Student: The target is a four-helix bundle protein from Mesorhizobium: MWFLLTSIKLAFPKMEQYALADQLRRSSKGICANLAEGFAKQTHSKPEFARFISMAMGSCSEVETWISYAFDLGYISQTQHDDWLRSYAHIYGMLINLREKLK

The starting binder is a nanobody: QVQLQESGGGSVQAGGSLTLSCAASGYTSIILVMGWFRQAPGKENEGVAAISSSGGATTYADSVKGRFTISRDNAKDTVYLRMNSLKPEDTAIYYCASLSIPLSTGLFNIYWGQGTQVTVSS

A model of the two together, with the target as the first chain:
Amino acid sequence: MWFLLTSIKLAFPKMEQYALADQLRRSSKGICANLAEGFAKQTHSKPEFARFISMAMGSCSEVETWISYAFDLGYISQTQHDDWLRSYAHIYGMLINLREKLK
Amino acid sequence: QVQLQESGGGSVQAGGSLTLSCAASGYTSIILVMGWFRQAPGKENEGVAAISSSGGATTYADSVKGRFTISRDNAKDTVYLRMNSLKPEDTAIYYCASLSIPLSTGLFNIYWGQGTQVTVSS
Repeated sequence: MWFLLTSIKLAFPKMEQYALADQLRRSSKGICANLAEGFAKQTHSKPEFARFISMAMGSCSEVETWISYAFDLGYISQTQHDDWLRSYAHIYGMLINLREKLK
Repeated sequence: QVQLQESGGGSVQAGGSLTLSCAASGYTSIILVMGWFRQAPGKENEGVAAISSSGGATTYADSVKGRFTISRDNAKDTVYLRMNSLKPEDTAIYYCASLSIPLSTGLFNIYWGQGTQVTVSS
């Protein structure tokens, strides 16, 4: 579950496959990068922290899009696709919960 | 539960340097972000710097950019705040904090250390 947020290597044999793996890694890192920036602002502005959480949710949606592309192109298995989508749907729900606590 | 222990605080002359450390423990939690906050006498708590655990993404308050550096040790779950060119206005209690997911709940929570005093004399 957590491995997508902490970056892992995807073994893609072709250059176009490497570009897609790079997008997956960037989008996954974007979740935590937005959380880090919002976290630093939490004691100053709860609404600004909430905005960064919403941007992290956007990064989750990007990851889901790239997971779907990787599966459709045959780069990942059905098991990887299902496991990764489930993980990011769970992360998305946790981000909703965190943002609601800031209202 | 994430437990945070700060160290490295103390007194220093203006223009000097200090490095704060924050060791995180809590093997039942996933730590996503760690950061430093400070509270000076008569002022509100303010964020100083934060770092993500996955990608090393950093952010800084404008008042410390170019003088302070946050970093982490991947092997020890420890973050550092290297503070250079210290000024009297940097005098504060510095708190380590984390944004973490306890495995017991699966929900984000924010954890705070006890704080360490930094005093900068003119």

Where do they meet?

Tutor: Mainly on two helical stretches of the target, C32 to T43 and M94 to K101. Numbering each chain sequentially, binder V33, F37, A97, L99 and I110 surround target F39, while binder N45 hydrogen-bonds to target T43. Structures and binding outcomes alike are computed, not measured. Each variant is built on and compared with the best design so far, the template.

Student: Binder S53 has no steady contact, and L99 rests against target L35, F39 and L98. Does S53T+L99R change the hold?

Tutor: Yes, the predicted hold is far weaker, with no reliable pose. Burying arginine's charge among hydrophobic residues is a plausible cause, though neither replacement is tested alone.

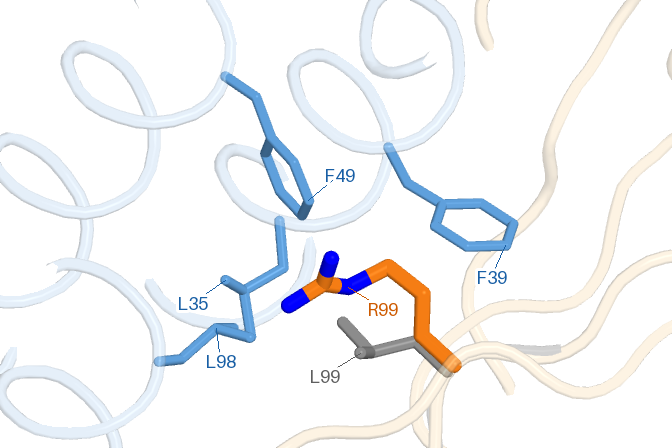
L99R, laid onto the template's pose, near target L35, F39 and L98, with the old side chain gray, the new orange and target residues blue. These views use one predicted model apiece and draw its polar contacts as dashes; some don't hold up in repeat predictions, and the text doesn't count them.

Student: Binder I51 grazes target A36, and I101 touches target M94. True or false: I51V+I101F favors binding.

Tutor: False; predicted binding falls sharply, and the model finds no convincing arrangement. The ring may be too bulky, or valine may underfill the nanobody's core.

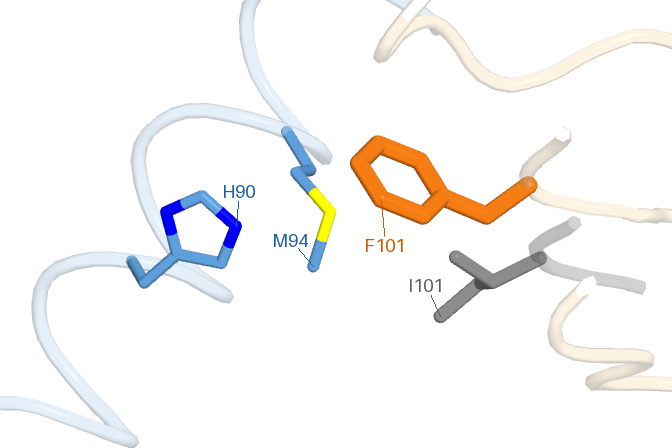
I101F near target H90 and M94.

Student: Binder G55, in CDR2, has no lasting contact. Is G55H an upgrade?

Tutor: No, a predicted downgrade. Histidine reaches target S28, K29 and C32, and CDR1 gains backbone hydrogen bonds to target M1. But binder L32 loses target W2, and binder L99 and F108 lose target L35. The loop may need glycine's flexibility.

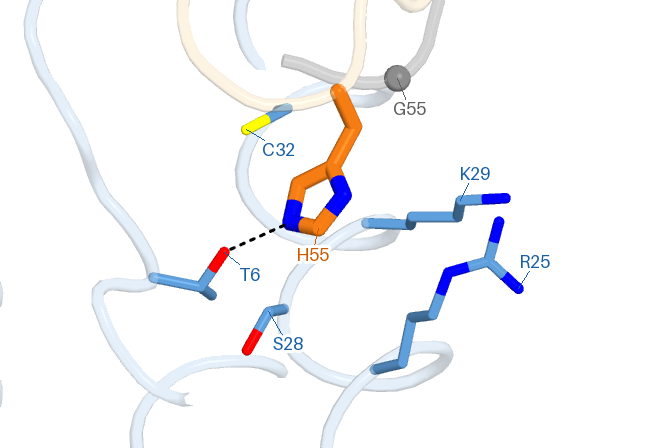
G55H near target S28, K29 and C32.

Student: Binder S54 just brushes target C32. Does S54Q weaken or strengthen the grip?

Tutor: It strengthens the predicted grip and becomes the template. Glutamine reaches target L4, and binder I110 gains target Q42, although binder L99 and F108 lose target L35. The longer side chain probably bridges to the target's N-terminal loop.

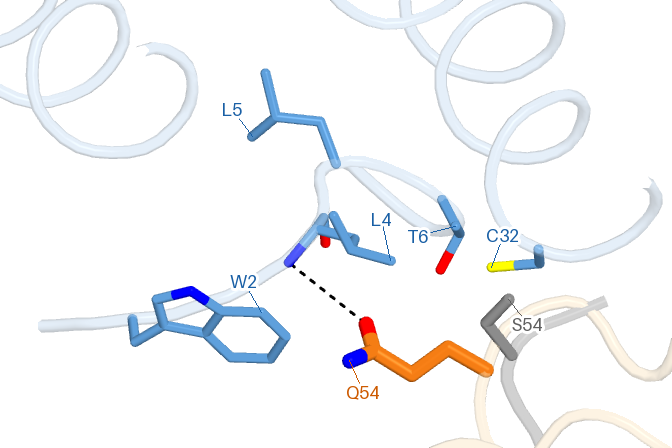
S54Q near target W2, L4 and C32.

Student: Binder G35 and S98 both skim target F39. With G35P+S98V, does the binder hold differently?

Tutor: Yes, the modelled hold drops steeply, leaving no trustworthy pose. Proline could distort the strand beside F39, but valine may contribute.

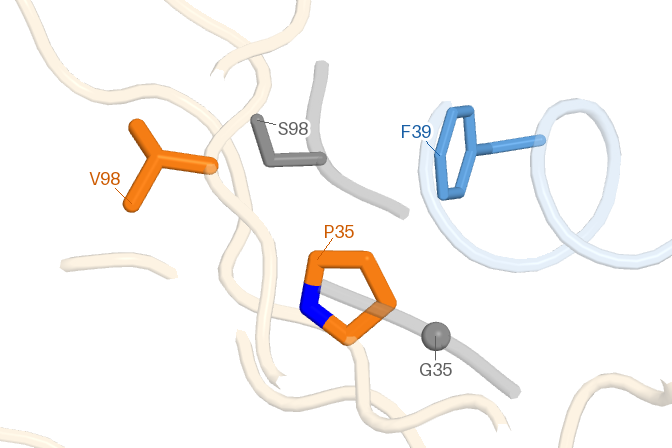
G35P+S98V near target F39.

Student: Binder A50 sits against target A36, and I110 against target F39 and Q42. True or false: A50F+I110N favors binding.

Tutor: False; the prediction is much worse. The new ring meets target F39 and A40, and asparagine hydrogen-bonds to Q42 but leaves F39. Binder N45 loses a hydrogen bond to target T43. Crowding, lost hydrophobic cover or both may be responsible.

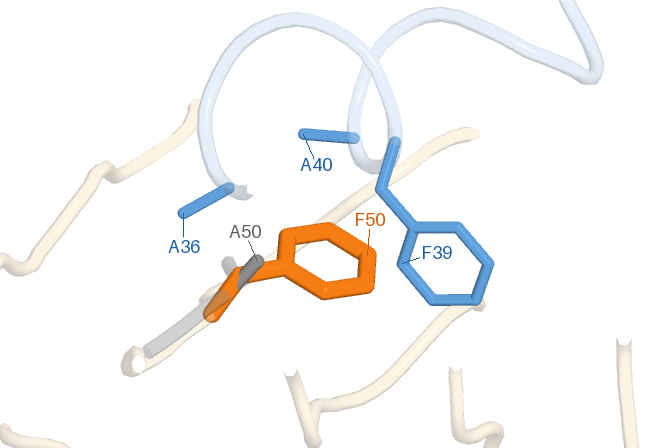
A50F near target A36, F39 and A40.

Student: Binder A97 lies against target F39. Is A97F an upgrade?

Tutor: No, a large predicted downgrade, with no dependable pose. There is probably room for a methyl group here, but not a ring.

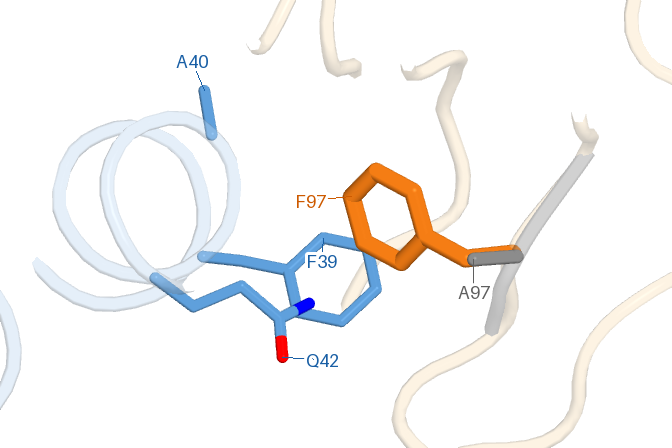
A97F, laid onto the template's pose, near target F39, A40 and Q42.

Student: Binder I30 touches target W2, and I101 touches target W2 and M94. Does I30Y+I101D weaken or strengthen the grip?

Tutor: The computed grip strengthens, and both replacements enter the template. Tyrosine keeps W2, while aspartate has no steady contact. Binder L32 gains target L35, binder T59 gains target A36, and binder N109 hydrogen-bonds to target K101, though binder F108 loses target L98. The loops may settle better, but neither replacement can take sole credit.

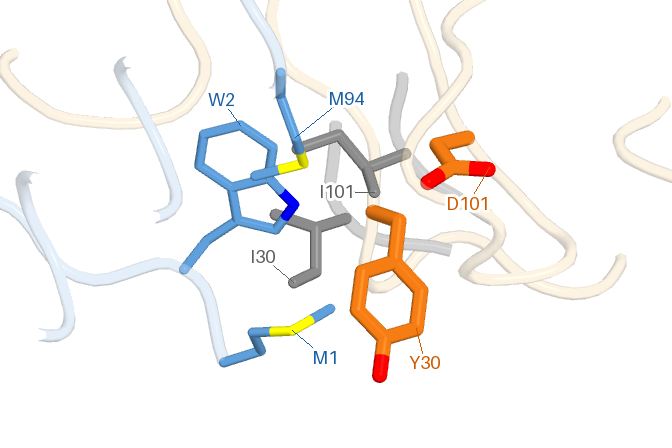
I30Y+I101D near target M1, W2 and M94.

Student: Binder A50 contacts target A36, and L107 contacts target N97. Does A50L+L107Y alter the hold?

Tutor: Yes, the expected hold is far weaker, and the pose uncertain. Both variants enlarging A50 fare badly, suggesting a tight space, although each carries another replacement.

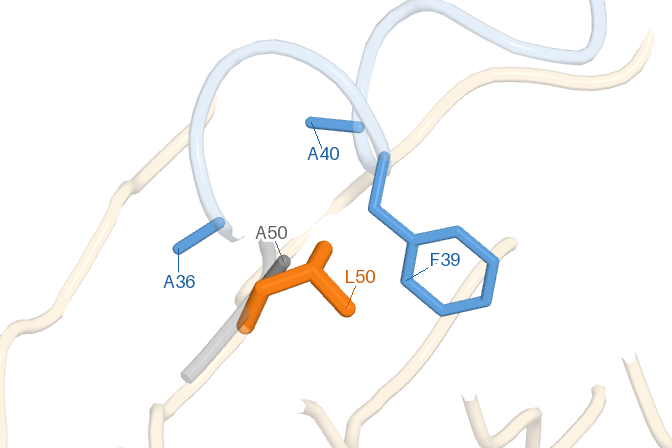
A50L near target A36, F39 and A40.

Student: Binder Q54 now touches target F3 and L4 and hydrogen-bonds to L4's backbone. Binder G106 hydrogen-bonds through its backbone to target N97. True or false: Q54M+G106V favors binding.

Tutor: False; it is predicted to disfavor binding strongly. Methionine only grazes target W2 and C32. Valine keeps the N97 bond and adds target M94, and binder F108 regains target L98. Losing glutamine's hydrogen bond may outweigh those gains, or valine may strain CDR3.

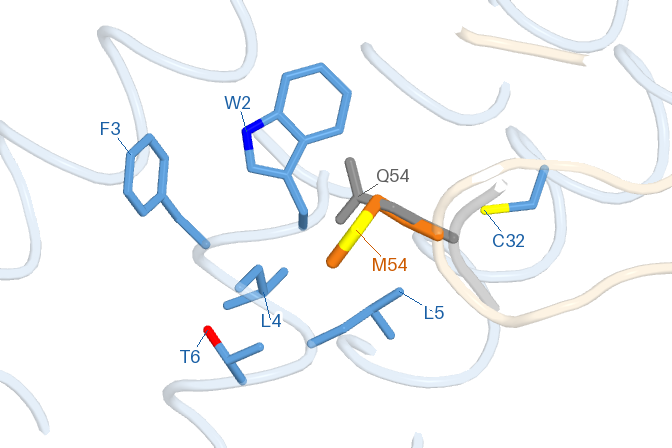
Q54M near target W2, F3, L4 and C32.

Student: Back to binder A97, against target F39. Is A97N an upgrade?

Tutor: No, a major downgrade in the model. Asparagine still touches F39, but binder I110 no longer does, and binder N45 loses a hydrogen bond to target T43. As with phenylalanine, extra size seems to disturb the fit.

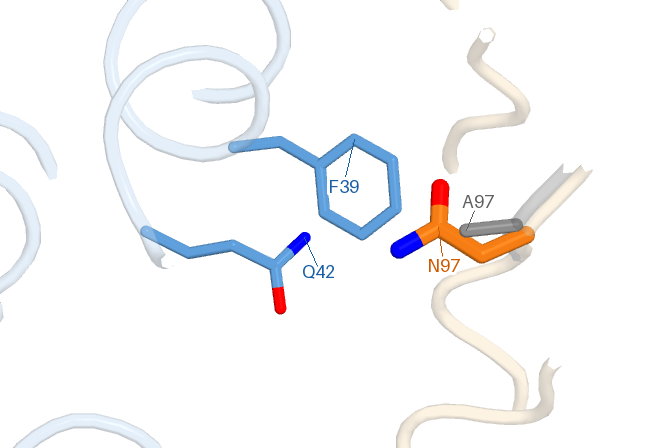
A97N near target F39 and Q42.

Student: Binder Y30 leans on target W2, and G35 is just within reach of target F39. Does Y30H+G35N weaken or strengthen the grip?

Tutor: It greatly weakens the predicted grip, and no credible pose emerges. Like the proline variant, this suggests position 35 has little room, though histidine could also matter.

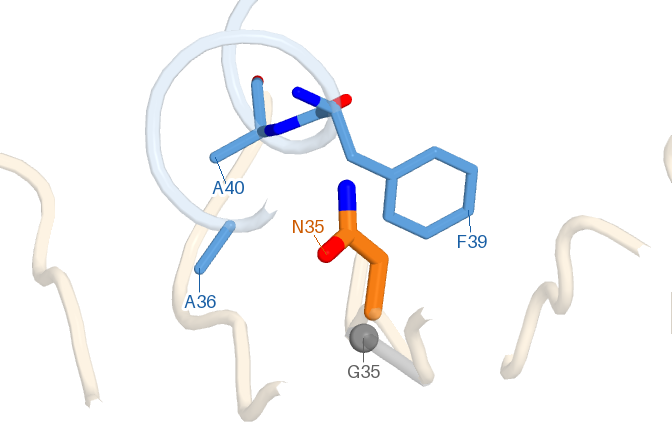
G35N, laid onto the template's pose, near target A36, F39 and A40.

Student: Binder I110 touches target F39 and Q42. If we swap in I110L, does the hold change?

Tutor: Yes, it is computed to be far weaker. Leucine keeps both contacts, but binder N45 loses packing and a hydrogen bond with target T43. Isoleucine's branching may seat this edge better, though the contacts hardly explain so large a drop.

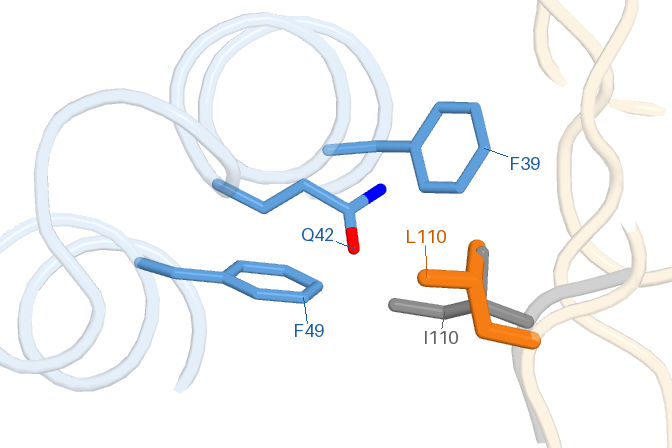
I110L near target F39, Q42 and F49.

Student: Binder L99 meets target F39 and L98, and G106 has its backbone bond to target N97. True or false: L99F+G106L favors binding.

Tutor: False; modelled binding is much poorer, with no settled pose. Phenylalanine may overfill the space, or CDR3 may need the glycine. Neither is isolated.

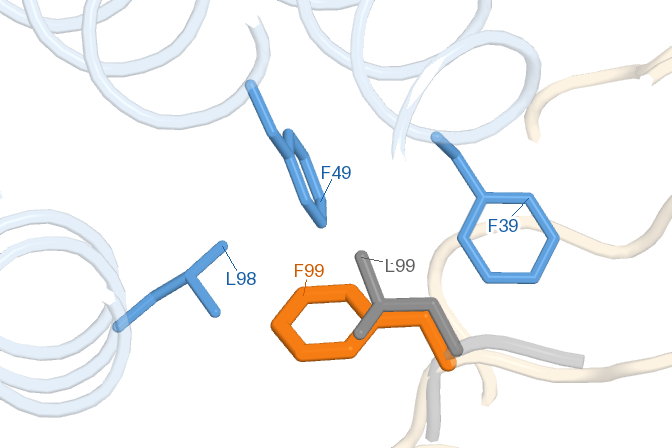
L99F near target F39, F49 and L98.

Student: Binder L32 touches target W2 and L35. Binder F108 touches target W2 and M94, and its backbone hydrogen-bonds to target K101. Is L32I+F108L an upgrade?

Tutor: Yes, a predicted upgrade, and the new template. Isoleucine keeps only W2. Leucine keeps M94 and the K101 bond, trading W2 for target L98. Binder S53 gains a hydrogen bond to W2, while binder Q54 stops packing against target L4. Leucine may fit the helix better, but the replacements share the credit.

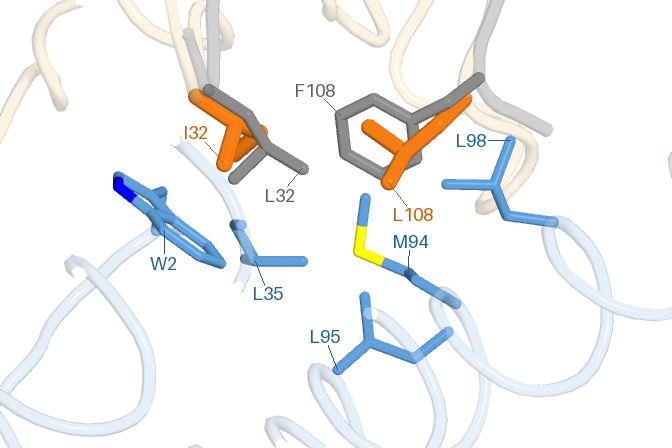
L32I+F108L near target W2, L35, M94 and L98.

Student: Binder S29 lightly brushes target M1 and W2, and A57 rests on target C32 and A33. Does S29D+A57E weaken or strengthen the grip?

Tutor: Neither; the predicted grip is essentially unchanged, so the template stays. Aspartate makes no steady contact, and glutamate keeps alanine's partners. Binder Q54 regains target L4, while binder S53 loses its bond to W2. Both charges can probably remain in water.

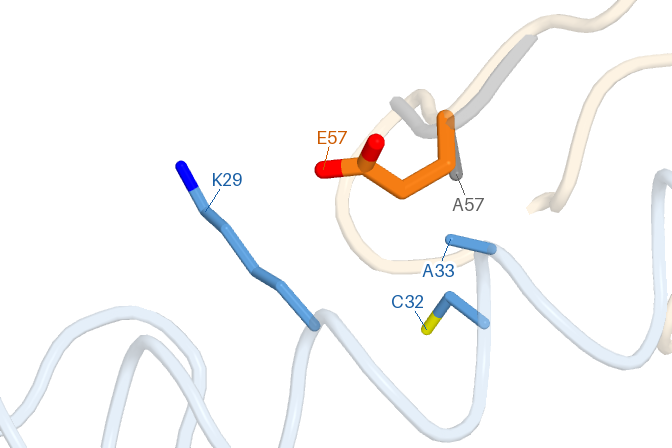
A57E near target K29, C32 and A33.

Student: Which design is best overall?

Tutor: The one carrying I30Y+L32I+S54Q+I101D+F108L. Its modelled interface is confident, and it is predicted to bind far better than the start: QVQLQESGGGSVQAGGSLTLSCAASGYTSYIIVMGWFRQAPGKENEGVAAISSQGGATTYADSVKGRFTISRDNAKDTVYLRMNSLKPEDTAIYYCASLSDPLSTGLLNIYWGQGTQVTVSS

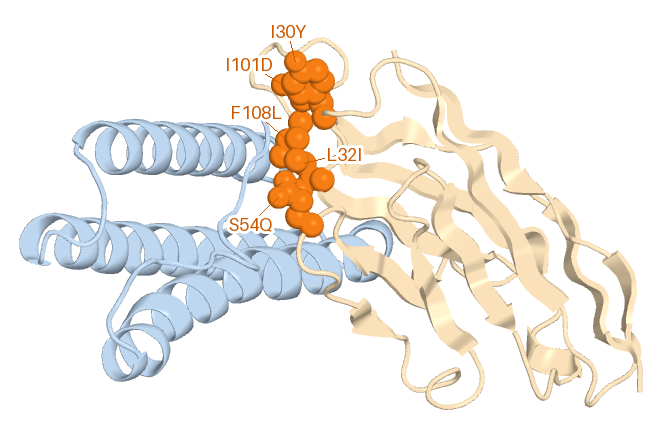
The final complex, with the target pale blue, the binder pale orange and side chains differing from the start as orange spheres.

Student: What does this target want from a binder?

Tutor: The predictions favor a close, hydrophobic fit around target F39, supplied by binder V33, F37, A97, L99 and I110. They most clearly favor alanine at 97 and isoleucine at 110. Keeping binder G35 and A50 small also looks prudent, though that evidence comes from paired replacements.

Polar contacts border this center: binder N45 bonds to target T43, binder N109 to target K101, and binder Q54 to the backbone of target W2 and L4, where a long polar side chain seems to suit. In the best design, binder Y30 and I32 cover target M1 and W2, and binder L108 lies against target M94 and L98.

Charge appears tolerable at binder 29, 57 and 101. The predictions argue against added bulk or charge beside target F39, histidine at binder 55 and, less certainly, replacing binder G106.